# Mutating a nanobody against an Enterobacterales immunity protein

The target is an immunity protein from Enterobacterales, or possibly one domain of it: MINFKEMIERESVENILLYLAPLRSFPDIDNMFVRYKFEIIEKGLLYPAYANLLKGGMFIEDEKGHTRKGPNWKEPEFVTKKKYGIE

The starting binder is a nanobody (VHH): QVQLVESGGGLVQAGGSLRLSCTASGYKFGLYLMAWYRQAPGKERELVAAIGKGGGENYADSVKGRFTISRDNTKNTVSLQMDSLKPEDTAVYYCNALEGDRENFITLSFWGQGTQVTVSS

A model of the two together, with the target as the first chain:
């Protein structure tokens, strides 16, 4: 069971996106920030962080607009260390 | 151009209820957040409640358990049910919406004109 509350509260927006954007829809991701770290949504920080990662080649988008891992994508450390119940 | 129109404000006795509504029009992309803020005279604007497109809700501690936010994503209408109203809830209430501009990867923020809520003792 993944502890998304602790993850969202403790990790950077960029690292959370590196983990979640290939796996979850954007409404699902922003929903987690509304619940667990509202200041990111209130300050409008989510889309600019995503845009930087996309332009940096960490993500690509398929023809349906879904986010895929890009050529420069790297697994965030918290995923590699299996924090928050990640397997 | 996104436009937000609020309605439902007015004068109510303490302990009473009001329902605010806000409808968005003119958006080009999805509105990933709709929210209510309020501002009383001499005070700063503060968050009251917010709801994401995915249904996640956030409430200020002062209204939790008394106010309920809800959203109709097909009409992009957000509502705020305000129960057990207190004189301290008196304020101008503002609708806020955030649009994710997918072409420029920026967040655009839009505000309504405000609706007055007055709670008499």
């Amino acid at each position: 069971m993944i502890n998304f509350k602790e993850m969202i509260e403790r990790e950077s927006v960029e690292n959370i996106l590196l983990y979640l954007a290939p796996l979850r829809s954007f409404p699902d991701i922003d929903n987690m920030f509304v619940r667990y770290k509202f200041e990111i949504i209130e300050k409008g920080l989510l889309y600019p962080a995503y845009a930087n990662l996309l332009k940096g080649g960490m993500f690509i988008e398929d023809e349906k607009g879904h986010t895929r891992k890009g050529p420069n994508w790297k697994e965030p450390e918290f995923v590699t260390k299996k924090k928050y119940g990640i397997e | 151009q996104v436009q937000l129109v609020e309605s439902g404000g007015g004068l109510v006795q303490a302990g009473g209820s009001l329902r605010l509504s806000c409808t968005a029009s003119g958006y080009k992309f999805g509105l990933y957040l709709m929210a209510w803020y309020r501002q009383a005279p001499g005070k700063e604007r503060e968050l009251v409640a917010a709801i994401g497109k995915g249904g996640g809700e956030n409430y200020a501690d002062s209204v939790k358990g008394r106010f309920t936010i809800s959203r109709d994503n097909t009409k992009n209408t957000v509502s705020l049910q305000m129960d057990s109203l207190k004189p301290e809830d008196t304020a101008v209430y503002y609708c806020n919406a955030l649009e994710g501009d997918r072409e420029n990867f920026i967040t655009l923020s839009f505000w309504g004109q405000g609706t007055q809520v007055t709670v008499s003792s």

The site is mostly helical. Target V34, F38, I41, Y47 and A51 offer hydrophobic surface, while target D30, N31, E42 and the loop residue G44 offer polar groups. The nanobody meets them with its three CDR loops and framework residues Y37 and L47.

All structures and binding effects here are computed, and however plausible, none has been measured. Numbering is sequential along each chain, with no antibody scheme. Every mutation is in the nanobody, and each candidate is built from and compared with the template, the best design so far.

## Y32H/G55A/G56N

In CDR1, Y32 rests against target D30, I41 and Y47. In CDR2, G55 and G56 make backbone hydrogen bonds to target N31. The modelled interface deteriorates, and the starting design remains the template.

No reliable bound structure emerges. Histidine may cover less surface than tyrosine, or the loop may need glycine's flexibility to reach target N31.

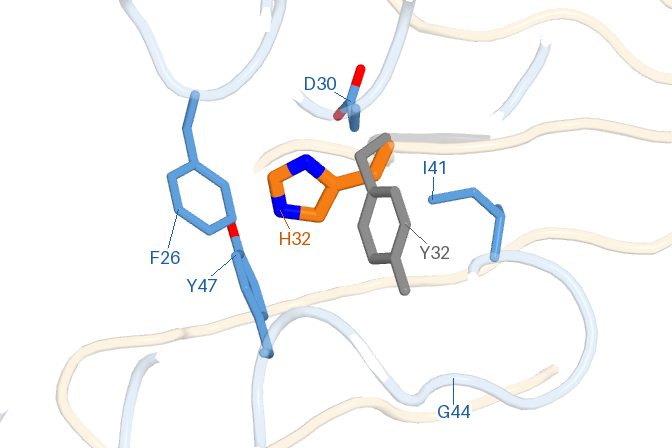
Y32H overlaid on the template's pose, with the old side chain gray, the new one orange, and target residues including D30, I41 and Y47 blue. The close-ups each come from a single predicted structure, whose polar contacts are dashed; the text follows the consensus of the predictions, so the two can differ.

## L33V/G52A

L33 in CDR1 lies against target F38 and I41, while G52 in CDR2 only grazes target V34. Computed binding goes up sharply, and both mutations enter the template.

V33 keeps target I41 but gives up F38, and A52 settles against target N31 and V34. Elsewhere, N58 loses contact with target F38, and T107 loses its hydrogen bond to target G44. The added methyl group plausibly fills a gap while the shorter valine eases the fit, though their contributions cannot be separated.

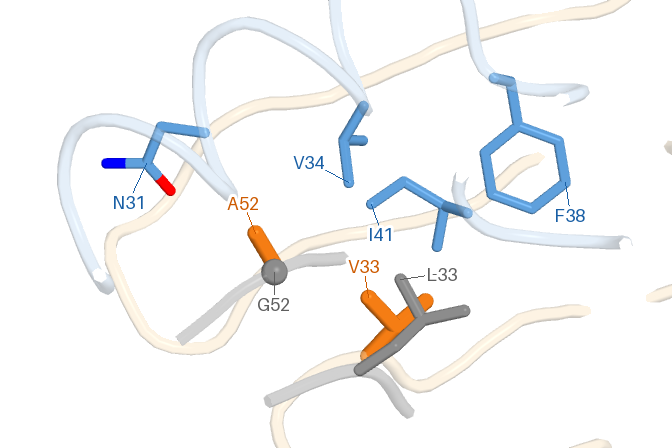
L33V and G52A beside target N31, V34, F38 and I41.

## G54P/N58A/F105I

In the template's CDR2, the G54 backbone hydrogen-bonds to target N31, and N58 contacts target V34 and bonds to the backbone of target V34 and R35. F105 in CDR3 covers target Y50, A51 and L54. The modelled interface deteriorates severely, so the template stays.

The candidate's placement is uncertain. Proline may distort the turn, alanine cannot make asparagine's side-chain hydrogen bonds, and isoleucine lacks a flat ring. Any of these could matter.

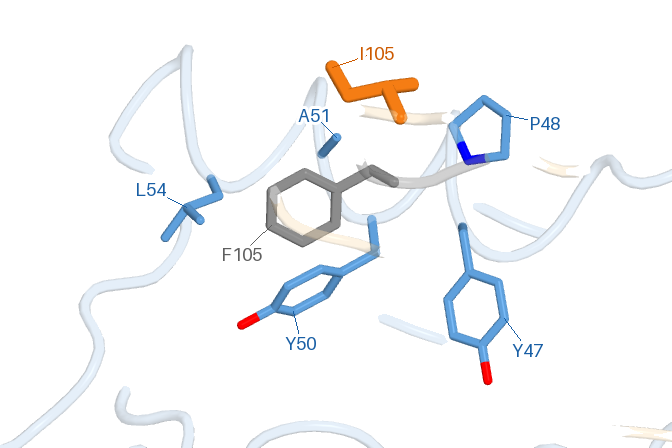
F105I with target Y47, Y50, A51 and L54.

## Y32S/L98G

Y32 contacts target D30, I41 and Y47, and L98 in CDR3 also leans on target I41. Computed binding goes down steeply, and neither mutation is kept.

S32 merely brushes target D30, G98 has no lasting contact, and the nanobody shifts on the target. Removing so much bulk probably leaves target I41 poorly covered.

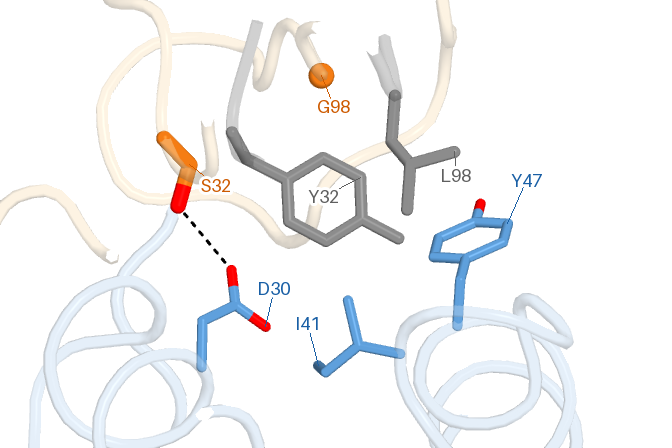
Y32S and L98G near target D30, I41 and Y47.

## V33G/R102K/F105L

V33 sits on target I41. In CDR3, R102 skims target F26 and Y47, and F105 covers target Y50, A51 and L54. The result is a large drop in computed binding, leaving the template in place.

With no dependable model of the complex, the cause is open. Glycine may shrink position 33 too far, and leucine may be a poor substitute for the ring at 105.

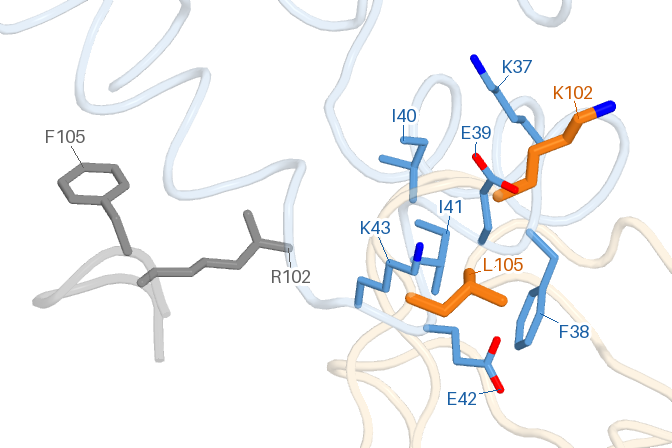
F105L and R102K overlaid on the template's pose, with target K37 through K43.

## G56E/N58V

The G56 backbone bonds to target N31, and N58 bonds to the backbone of target V34 and R35. This candidate's modelled interface deteriorates greatly, and it is discarded.

Its contacts cannot be assigned with confidence. Valine has no side-chain amide for hydrogen bonding, and glutamate may crowd a closely approaching loop.

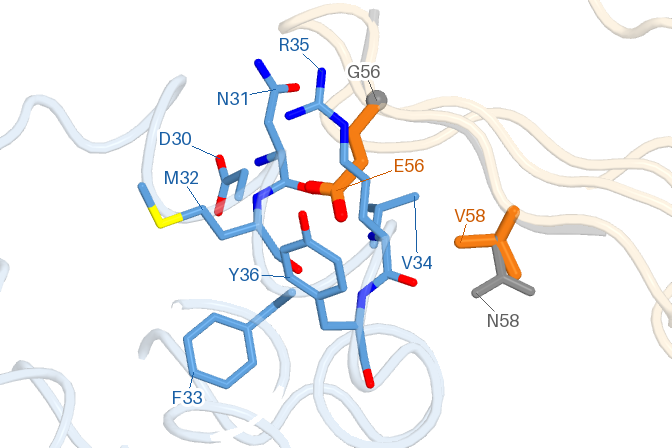
N58V and G56E overlaid on the template's pose, near target N31, V34 and R35.

## G55F/T107N

G55 lightly touches target N31, while T107 in CDR3 rests on target G44. Computed binding goes down by a wide margin, and the template is unchanged.

No convincing binding arrangement is found. A phenyl ring may not fit the glycine-rich turn, or asparagine may sit less snugly than threonine against the target's loop.

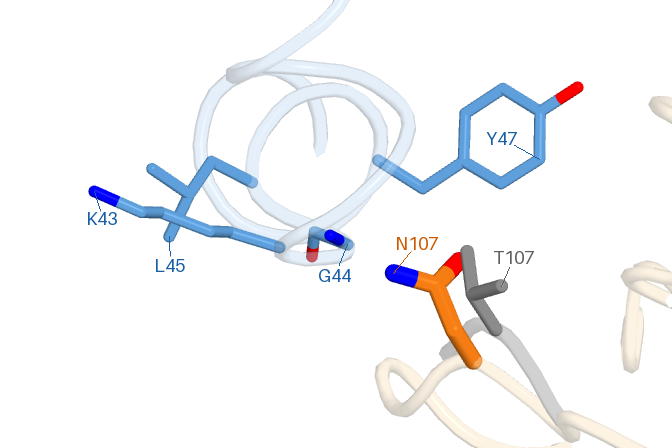
T107N overlaid on the template's pose, beside target K43, G44, L45 and Y47.

## Y32W/L98F/I106L

Y32 contacts target D30, I41 and Y47, L98 contacts target I41, and I106 in CDR3 grazes target Y47. The modelled interface deteriorates, so these mutations are dropped.

W32 retains only target D30. F98 spreads over target F38, I41 and E42, V33 gains target V34, and L106 still grazes target Y47. New contacts need not mean a better fit: these may fail to offset what position 32 loses.

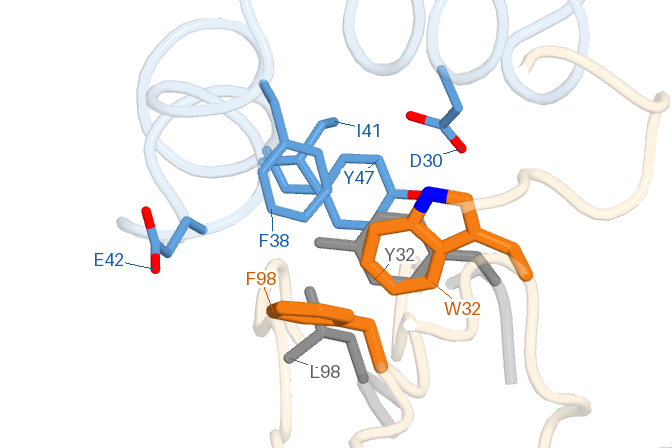
Y32W and L98F among target D30, F38, I41, E42 and Y47.

## Y32H/N58W

Y32 lies against target D30, I41 and Y47, and N58 bonds to the target backbone at V34 and R35. Computed binding falls sharply, and the template stands.

The complex has no trustworthy geometry. Tryptophan is probably too bulky to take over asparagine's bonding, although histidine at 32 may share the blame.

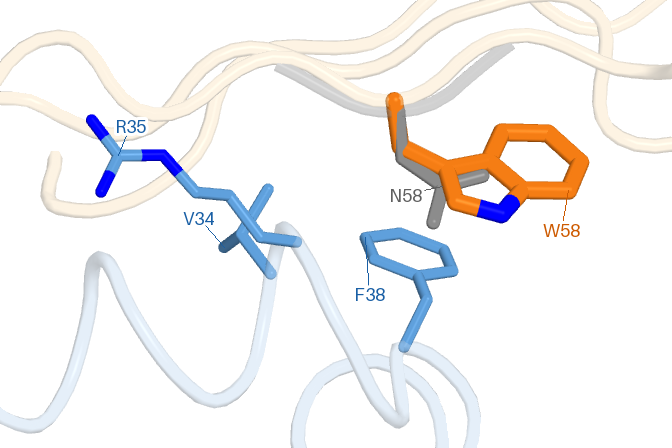
N58W overlaid on the template's pose, with target V34, R35 and F38.

## Y32R/A50S

Y32 meets target D30, I41 and Y47, while A50 in CDR2 touches target F38. A large deterioration of the modelled interface follows, and both mutations are set aside.

Arginine could in principle pair with target D30, but no reliable structure supports this. Both changes put more polar groups beside hydrophobic surface, which may be costly.

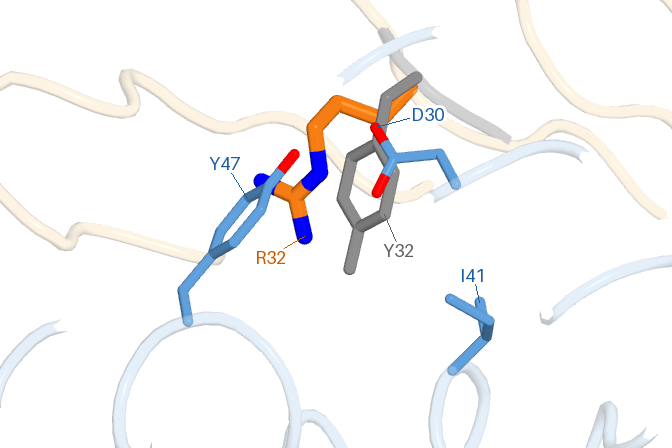
Y32R overlaid on the template's pose, near target D30, I41 and Y47.

## A50M/N58W

A50 abuts target F38, and N58 holds the backbone of target V34 and R35. Computed binding goes far down, so the template is retained.

How this candidate would dock is unclear. The larger side chains may keep CDR2 away from the helix, in addition to removing asparagine's hydrogen bonds.

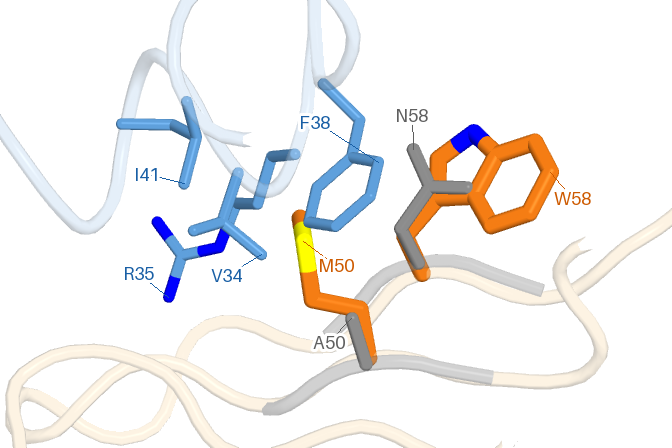
N58W and A50M overlaid on the template's pose, with target V34, R35, F38 and I41.

## G56S/L98D

G56 bonds through its backbone to target N31, and L98 rests on target I41. The modelled interface deteriorates heavily, and neither change carries forward.

No bound arrangement is predicted with confidence. Aspartate would put a negative charge beside the target's hydrophobic I41 and acidic E42, and even serine may restrict the turn at 56.

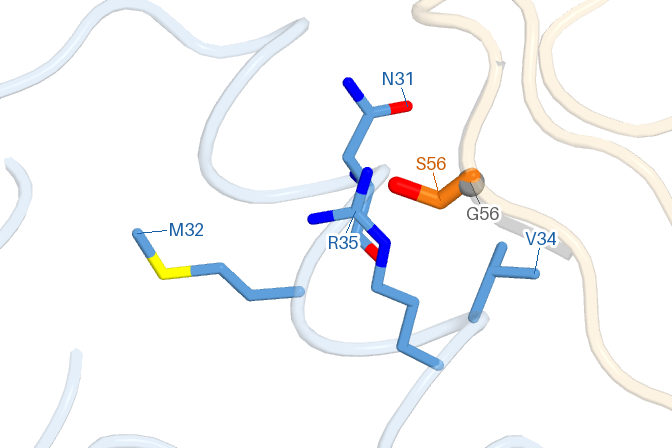
G56S overlaid on the template's pose, beside target N31, V34 and R35.

## K53Y/E57T

In CDR2, K53 has no persistent target contact, and E57 only brushes target V34 and R35. Computed binding goes up, and this candidate becomes the template.

Y53 likewise lacks a steady partner, and T57 brushes the same residues, so the contacts do not explain the gain. An effect on loop shape is possible.

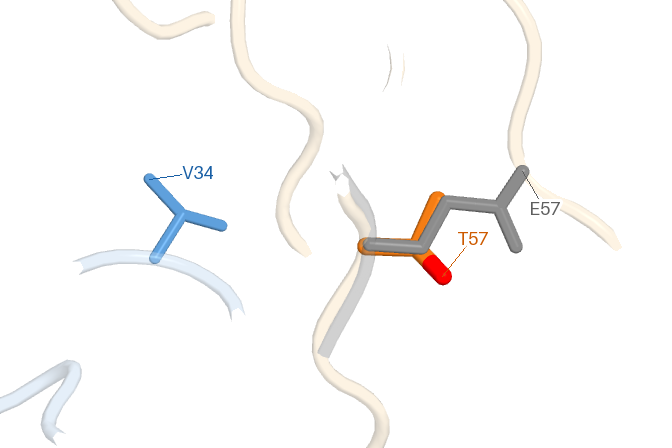
E57T next to target V34.

## Y53M/G56I/R102S

Y53 has no steady partner, the G56 backbone bonds to target N31, and R102 skims target F26 and Y47. The modelled interface deteriorates greatly, and the template stays.

I56 presses against target N31 and R35, but the hydrogen bond is gone. M53 grazes target D30, S102 grazes target Y47, and Y32 loses target I41. Every replacement of G56 so far accompanies a decline, suggesting that glycine suits this turn, though none is tested alone.

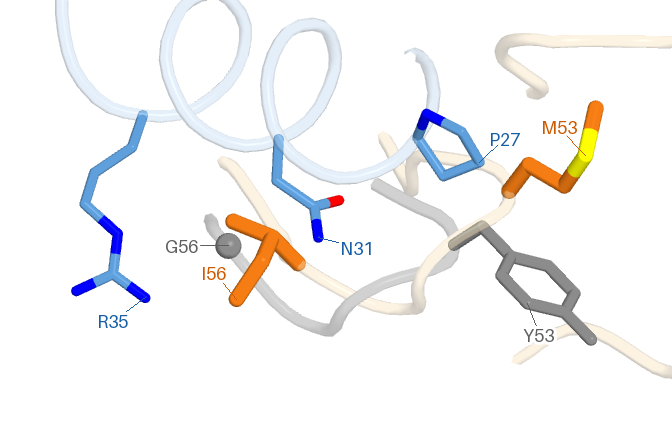
G56I and Y53M with target P27, N31 and R35.

## L98M/R102F

L98 contacts target I41, and R102 lightly touches target F26 and Y47. With this pair, computed binding goes down, and the template is kept.

M98 reaches target I41 and E42, and F102 lies against target Y47. These added contacts do not account for the decline. Leucine's shape may fit better, or arginine's charge may help.

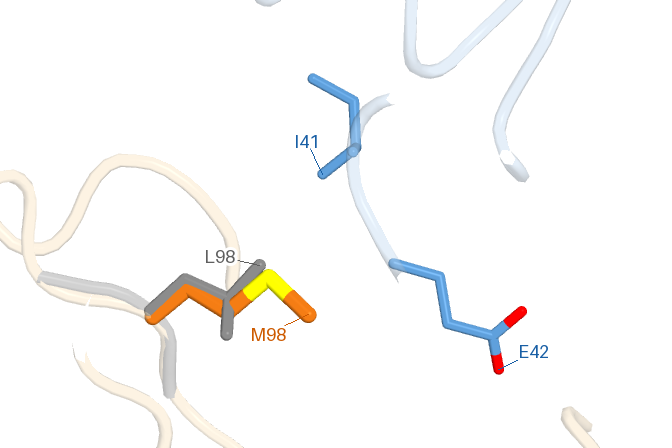
L98M beside target I41 and E42.

## L31I/G100K/F105Y

L31 in CDR1 makes no lasting target contact. In CDR3, G100 grazes target Y47, and F105 covers target Y50, A51 and L54. The modelled interface improves, and all three mutations join the template.

K100 forms a salt bridge with target D30 and lies along target Y47. Y105 contacts target Y47 and A51, while I31 still has no steady partner. G54 gains a backbone hydrogen bond to target N31, and Y32 loses target I41. Lysine's charged tip and hydrocarbon stem plausibly suit this acidic and aromatic patch, but its effect is not isolated.

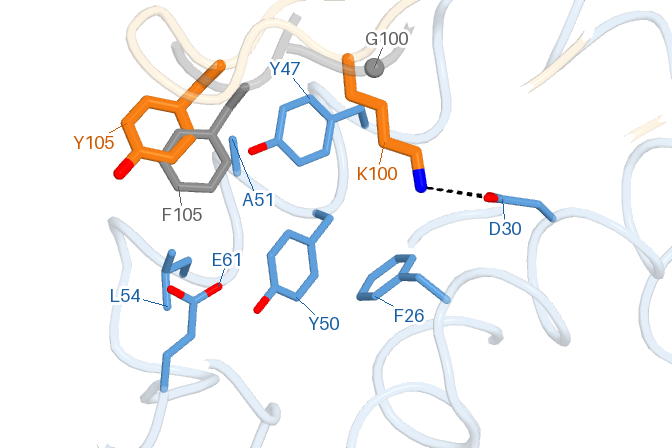
F105Y and G100K with target residues including D30, Y47, Y50, A51 and L54.

## The resulting design: L31I/L33V/G52A/K53Y/E57T/G100K/F105Y

The best design overall has this sequence: QVQLVESGGGLVQAGGSLRLSCTASGYKFGIYVMAWYRQAPGKERELVAAIAYGGGTNYADSVKGRFTISRDNTKNTVSLQMDSLKPEDTAVYYCNALEKDRENYITLSFWGQGTQVTVSS

Its computed binding is far above that of the starting nanobody, and its interface is predicted with confidence.

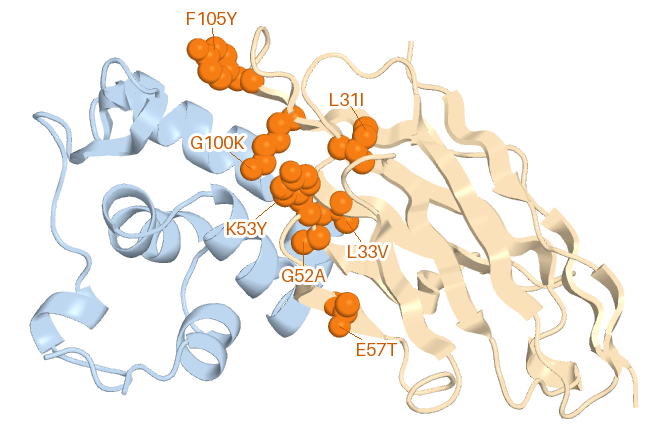
The final complex, with the target pale blue, the nanobody pale orange, and side chains that differ from the start as orange spheres.

## What this target wants from a binder

Along target V34, F38 and I41, the predictions favor small to medium hydrophobic side chains: nanobody V33, L47, A50, A52 and L98. Around target D30, Y47 and A51, they favor tyrosine at 32, lysine at 100 and an aromatic ring at 105.

The favored polar contacts often involve backbone. Nanobody G54, G55 and G56 present theirs to target N31, while N58 and T107 bond to the target's at V34 and G44, respectively. Nanobody Y37 adds a hydrogen bond to target E42.

Because the mutations come in groups, advice about any one position is an inference. With that caution, the predictions argue against replacing glycines 54 to 56 or N58, exchanging Y32 or L98 for either larger or smaller residues, making position 50 bulky or polar, and removing the ring at 105.